User: The target is a bacterial DUF6898 domain-containing protein: MPESSGRTVYFEHTVIGAYLRCAAICAETGTEVVVMGPAHTALSDLERLARRKLERRLMQDTGEGS

The starting antibody Fv is: VH: QVQLQESGPGLVKPSETLSLTCTVSGGSSSVGSRGWGWIRQPPGKGLEWIGSIYGGGSTKYNPSLKSRVTISVDTSKNQFSLKMNSMTAADTAVYYCARIVVPPSKGEVPKVTRYFGYWGQGTLVTVSS VL: QSALTQPPSVSGAPGQRVAISCTGSSANIGLSGGVHWYQQLPRTAPKLLIYGNSERPSGVPDRFSGSQSGTSASLVITGLQPEDEADYFCQSRDIIERVFVFGTGTKVTVL

A model of the two together, with the target as the first chain:
């Protein structure tokens, strides 16, 4: 069964002052990354950035570099 | 079901390093595929989160302890560990390992919840001469 | 701040209702992913009682309920039973510092 790209990712958006905080969280491991943008940034743009950042972090956590 | 068991010395001398290990067994229980935490409780007092490790790599520590704490995984033994330097009497506590659970988000607001769903039975660590 | 505030103790007679408050901040309760509650019987590990403010895991009696409003959360026990005598801890996660935070704990005494 293929996998790796089947990770379940949740997004959490929070407005903090003039900024929009977008967290991407791996449901299996609980790994979290955060990106920020101006409060009116499109959610999908921040989600795309956060997903890419999370994917890089998860590869490091699985020991792909070791 | 998943089971967690703490192991390590029950007595540590002041200024020395505590080293505890949590062995994970049962279920689909690879330490590298989950998130884990260490929590402690001084006798008669409350719970204090020490730190967490996610997917075998990323860590987050309680800021008040961060300078003396290291959490790591050993996937070959399916274990994760706590090291805490410079122990003092104030560090006497029951130490628990636990698994972090992230259930599906519920309701209209996209908030992500995280709790400690599975706990070891705890191990008392006493810091004394 | 490193701890959520709970009353040190509450008490009630069998069959009565008790409520335990858990007070924090916008970062750790108001904007967080929810408040969780643990029951700790003497000399045992904590056990999850409520998660996500109000969800009961399988096996938890419906006389336990939870809620959250503003920067506070509450655990309510109705129909108090002698076996409910335990310590109760709330827990959340600060979304700014990204740290887990436990409450100070509440001892429930059944009279």
């Amino acid at each position: 069964m293929p996998e790796s790209s089947g990770r379940t990712v949740y997004f959490e958006h929070t407005v903090i002052g003039a900024y929009l905080r977008c967290a991407a969280i791996c449901a299996e491991t609980g790994t979290e990354v955060v990106v920020m943008g101006p409060a009116h940034t499109a959610l999908s743009d921040l989600e795309r950035l956060a997903r890419r950042k999370l994917e890089r972090r998860l590869m490091q956590d699985t020991g792909e570099g070791s | 079901q998943v089971q967690l068991q703490e192991s390590g010395p029950g007595l540590v001398k002041p200024s020395e390093t505590l080293s505890l290990t949590c062995t994970v067994s049962g279920g689909s229980s690879s330490v590298g595929s989950r998130g884990w935490g260490w929590i402690r409780q001084p006798p008669g007092k409350g719970l204090e989160w020490i730190g967490s490790i996610y997917g075998g790599g990323s860590t987050k520590y309680n800021p008040s302890l961060k300078s003396r704490v290291t959490i790591s995984v050993d996937t070959s033994k399916n274990q994760f560990s706590l090291k805490m330097n410079s122990m003092t009497a104030a560090d006497t506590a029951v130490y628990y390992c636990a698994r972090i659970v992230v259930p599906p988000s519920k309701g209209e607001v996209p908030k992500v919840t995280r709790y400690f769903g599975y706990w070891g039975q705890g191990t008392l660590v006493t810091v004394s001469s | 701040q490193s701890a959520l505030t709970q009353p040190p103790s509450v008490s009630g007679a069998p069959g009565q209702r008790v409520a335990i408050s858990c007070t924090g901040s916008s970062a750790n309760i108001g904007l967080s992913g929810g408040v969780h509650w643990y029951q700790q019987l003497p000399r045992t590990a904590p056990k999850l009682l409520i998660y996500g403010n109000s969800e009961r895991p399988s096996g938890v009696p419906d006389r336990f309920s939870g809620s959250q409003s503003g920067t506070s959360a509450s655990l309510v026990i109705t129909g108090l039973q002698p076996e409910d005598e335990a310590d109760y801890f709330c827990q959340s996660r600060d979304i700014i510092e990204r740290v887990f935070v436990f409450g100070t704990g509440t001892k429930v005494t059944v009279l």

Where does the antibody sit?

Advisor: It covers a strand surface including the target's Y10, E12, T14, R21, I25 and E32, the loop around E28 and T29, and D61 on a helix. Numbering is sequential along each chain. All structures and binding outcomes here come from computed predictions, not measurements.

User: What does heavy-chain P104L do?

Advisor: P104, in CDR-H3, only grazes the target's Y10. The mutant ranks better and becomes the template, the design that subsequent substitutions build on. Leucine packs against Y10, probably covering the ring more fully, although heavy-chain V102 loses its Y10 contact and V112 its backbone hydrogen bond to the target's E12.

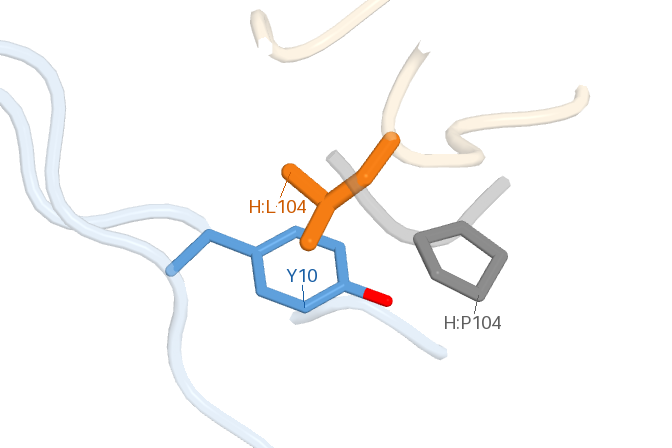
Heavy-chain P104L beside the target's Y10, with the old side chain gray, the new one orange and target residues blue. Here and below, any dashes link polar atoms that lie close in one sampled model; the text goes by what most predictions agree on, which may be fewer bonds.

User: And heavy-chain G35D?

Advisor: G35, in CDR-H1, hydrogen-bonds backbone to backbone with the target's T29. Aspartate is expected to reduce affinity sharply, so glycine stays. No reliable pose emerges; such a close approach may leave little room for a side chain.

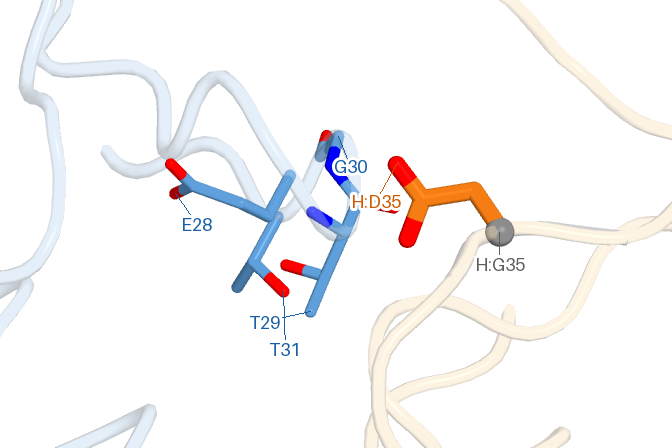
Heavy-chain G35D overlaid on the template's pose, with target residues E28 to T31.

User: What about heavy-chain L104N?

Advisor: L104 rests against the target's Y10. This mutant ranks far worse, and leucine is kept. Its binding position is uncertain, but polar asparagine is plausibly a poor partner for the aromatic ring.

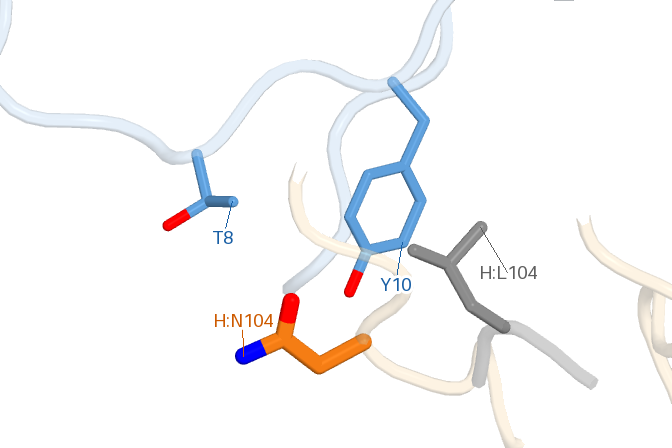
Heavy-chain L104N overlaid on the template's pose, near the target's T8 and Y10.

User: How does heavy-chain G55R fare?

Advisor: G55, in CDR-H2, lightly brushes the target's T29, T31 and D61. A large drop in affinity is expected, so the substitution is discarded. The complex cannot be modelled confidently; arginine may be too long for this space.

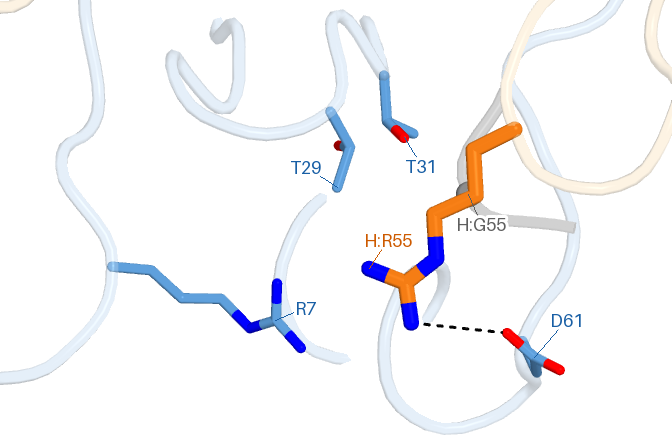
Heavy-chain G55R among the target's R7, T29, T31 and D61.

User: And heavy-chain S33R?

Advisor: S33, in CDR-H1, makes scant contact with the target's E28 and T29. Arginine is expected to enhance affinity and joins the template. It forms a salt bridge with E28, though the gain could come from the charge or simply from replacing serine with a longer side chain.

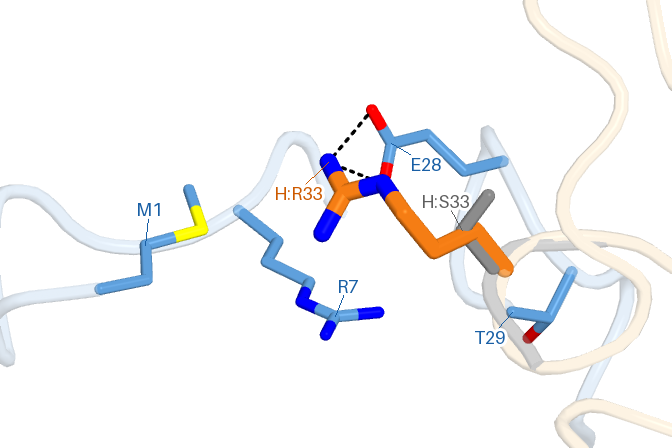
Heavy-chain S33R near the target's R7, E28 and T29.

User: What happens with heavy-chain S58N?

Advisor: S58, in CDR-H2, hydrogen-bonds to the target's D61. The mutant ranks much worse, and serine remains. There is no dependable pose, but an amide may be unable to reproduce the short hydroxyl's bonding geometry.

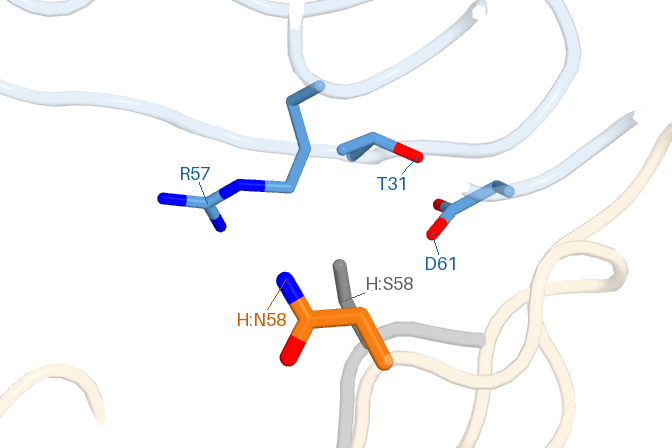
Heavy-chain S58N overlaid on the template's pose, near the target's T31, R57 and D61.

User: What does heavy-chain L104N do with R33 in place?

Advisor: L104 still lies against the target's Y10. Asparagine again ranks far worse and is rejected. The pose is once more unresolved, suggesting that heavy-chain R33 cannot compensate for losing the hydrophobic contact.

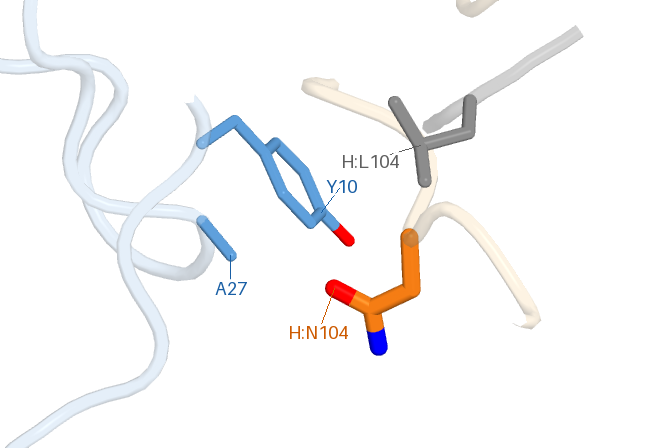
Heavy-chain L104N overlaid on the template's pose, near the target's Y10 and A27.

User: And heavy-chain S58T?

Advisor: This replaces the serine bonded to the target's D61. It ranks about the same, leaving the template unchanged. Threonine makes both a side-chain and a backbone hydrogen bond to D61, so the hydroxyl it shares with serine is probably what matters.

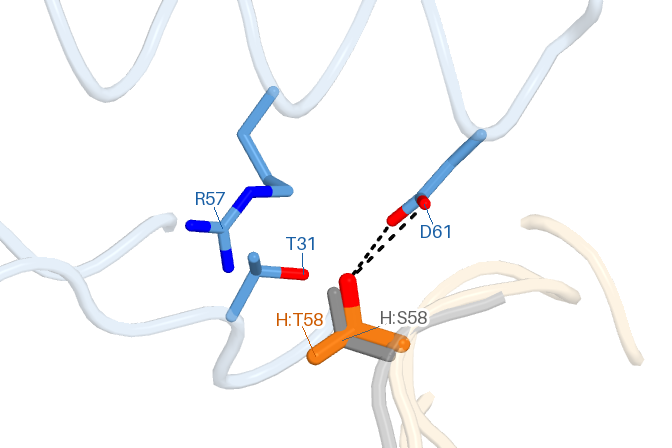
Heavy-chain S58T near the target's T31, R57 and D61.

User: How about heavy-chain R33L?

Advisor: R33 pairs with the target's E28. Expected affinity hardly changes, and arginine stays. Leucine only skims E28 and T29, so the salt bridge appears dispensable.

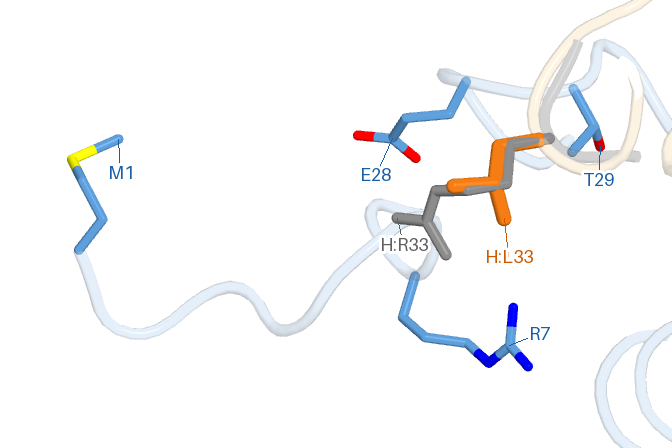
Heavy-chain R33L near the target's R7, E28 and T29.

User: What does heavy-chain R34I do?

Advisor: R34, in CDR-H1, has only marginal contact with the target's E28 and T29. Isoleucine is expected to reduce affinity greatly and is not kept. No convincing pose is found, and those faint contacts do not explain the loss.

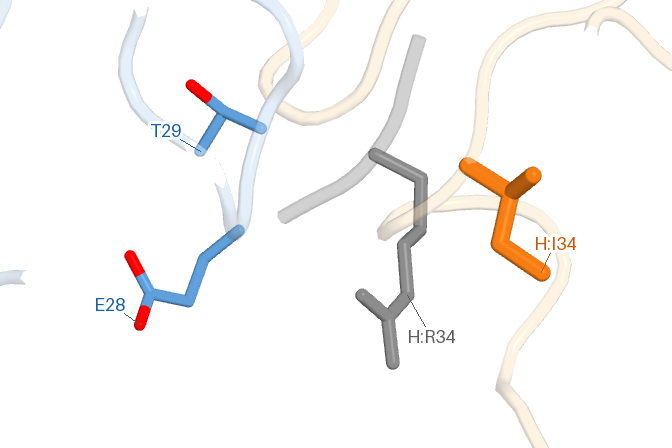
Heavy-chain R34I overlaid on the template's pose, beside the target's E28 and T29.

User: And heavy-chain Y54L?

Advisor: Y54, in CDR-H2, lies over the target's G30 and T31. The mutant ranks worse, so tyrosine stays. Leucine contacts T29 and T31 instead. Heavy-chain R114 gains packing with the target's I25, but heavy-chain G35 loses its bond to T29, and light-chain I95 its contact with T14. The flat ring may help seat the antibody.

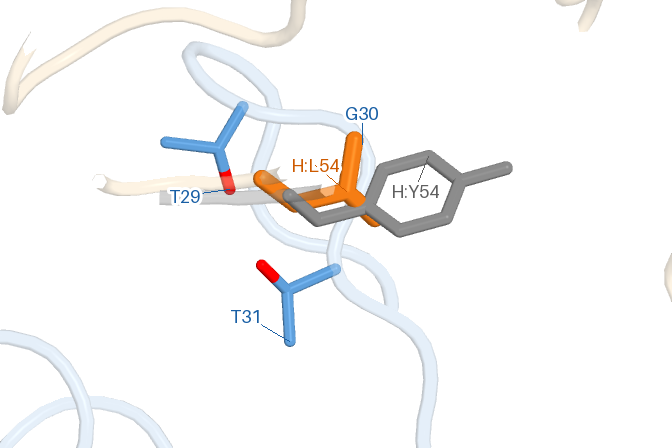
Heavy-chain Y54L by the target's T29, G30 and T31.

User: What about heavy-chain R33Q?

Advisor: This replaces the arginine salt-bridged to the target's E28. Glutamine ranks level with the template and is not adopted. It scarcely reaches E28 and T29. Since leucine and glutamine both match arginine, charge seems unnecessary, and the contacts leave the advantage over serine unexplained.

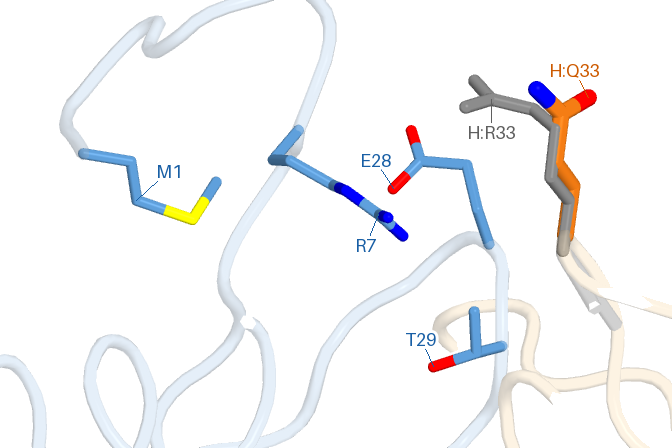
Heavy-chain R33Q near the target's R7, E28 and T29.

User: How does heavy-chain G55N compare?

Advisor: G55 sits at the edge of contact with the target's T29, T31 and D61. Little change in affinity is expected, and glycine is retained. Asparagine hydrogen-bonds to the target's R7 and L58 backbone, and packs against T29, L58 and D61. It apparently fits where arginine does not, though the cost of burying polar groups may offset its new bonds.

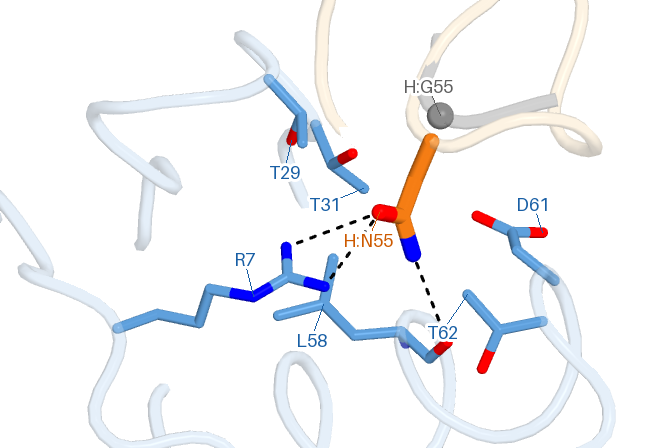
Heavy-chain G55N among the target's R7, T29, L58 and D61.

User: And heavy-chain R114S?

Advisor: R114, in CDR-H3, forms salt bridges with the target's E12 and E32 in this template. Serine ranks far worse, so arginine remains. The mutant has no trustworthy pose, probably because a short, neutral side chain cannot engage the two acids.

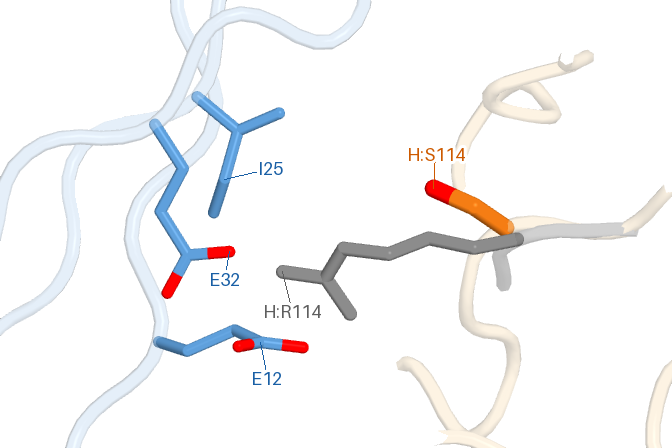
Heavy-chain R114S overlaid on the template's pose, near the target's E12, I25 and E32.

User: What happens with heavy-chain Y54R?

Advisor: Y54 covers the target's G30 and T31. Arginine is expected to reduce affinity substantially and is dropped. It packs against T29, G30 and T31, and heavy-chain R114 picks up the target's I25, but the bond from heavy-chain G35 to T29 disappears. Leucine also loses that bond, suggesting that tyrosine supports the close backbone approach.

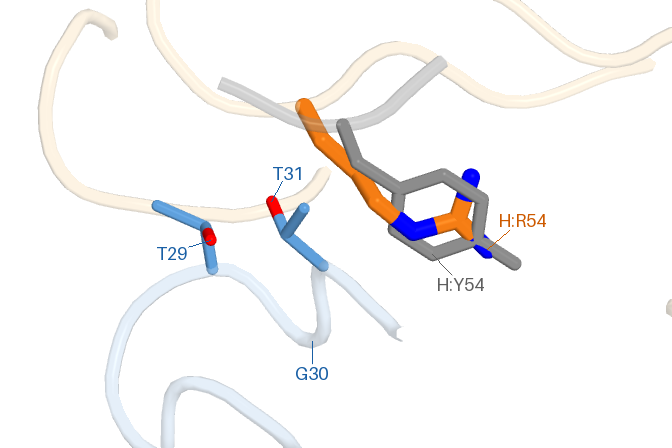
Heavy-chain Y54R by the target's T29, G30 and T31.

User: And heavy-chain G57R?

Advisor: G57, in CDR-H2, is barely in contact with the target's D61. The mutant ranks better and becomes the template. Arginine packs against D61, probably adding contact surface while bringing positive charge near the acid.

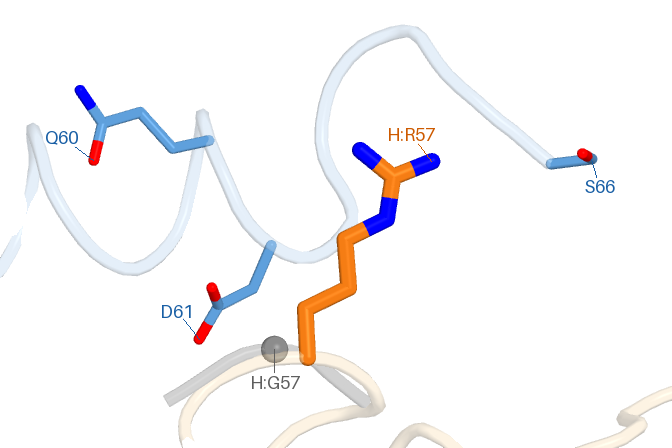
Heavy-chain G57R near the target's Q60, D61 and S66.

User: What does light-chain R93Y do?

Advisor: R93, in CDR-L3, makes a salt bridge with the target's E32. Tyrosine is expected to enhance affinity and is carried forward. It both hydrogen-bonds to E32 and packs against it, while heavy-chain R114 now lies near the target's like-charged R21. Because R114 already pairs with E32, a neutral ring may serve better than another positive charge.

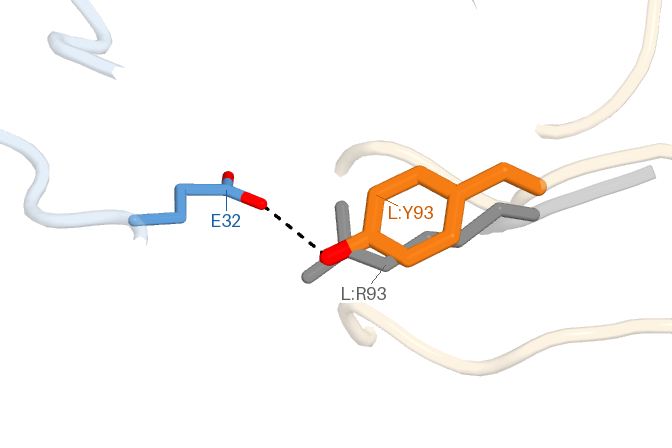
Light-chain R93Y beside the target's E32.

User: Which design ranks best overall?

Advisor: The one combining heavy-chain P104L, S33R and G57R with light-chain R93Y. It ranks far better than the starting antibody and has a confidently predicted interface.

Its sequence is: VH: QVQLQESGPGLVKPSETLSLTCTVSGGSSSVGRRGWGWIRQPPGKGLEWIGSIYGGRSTKYNPSLKSRVTISVDTSKNQFSLKMNSMTAADTAVYYCARIVVPLSKGEVPKVTRYFGYWGQGTLVTVSS VL: QSALTQPPSVSGAPGQRVAISCTGSSANIGLSGGVHWYQQLPRTAPKLLIYGNSERPSGVPDRFSGSQSGTSASLVITGLQPEDEADYFCQSYDIIERVFVFGTGTKVTVL

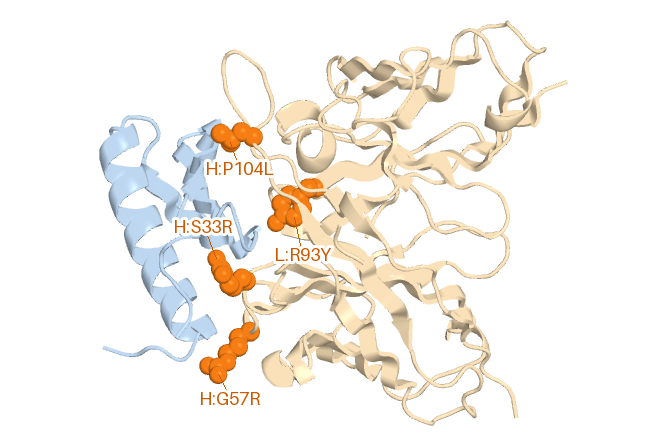
The whole final complex, with the target pale blue, the antibody pale orange and the side chains that differ from the start as orange spheres.

User: What does this target want from a binder?

Advisor: On the strands, the predictions favor hydrophobic leucine at heavy-chain 104 against the target's Y10, arginine at heavy-chain 114 for E12 and E32, and tyrosine at light-chain 93 against E32. Heavy-chain V112 and light-chain L31, I95, I96 and R98 add contacts there, but their importance is untested.

Along the target's E28 to T31, they favor heavy-chain R34, side-chain-free G35 and aromatic Y54. Heavy-chain 33 accepts arginine, leucine or glutamine about equally. At the target's D61, they favor arginine at heavy-chain 57 and a small hydroxyl side chain, serine or threonine, at 58.

The heavy-chain changes they disfavor are asparagine at 104 or 58, serine at 114, isoleucine at 34, aspartate at 35, leucine or arginine at 54, and arginine at 55, where glycine or asparagine fits.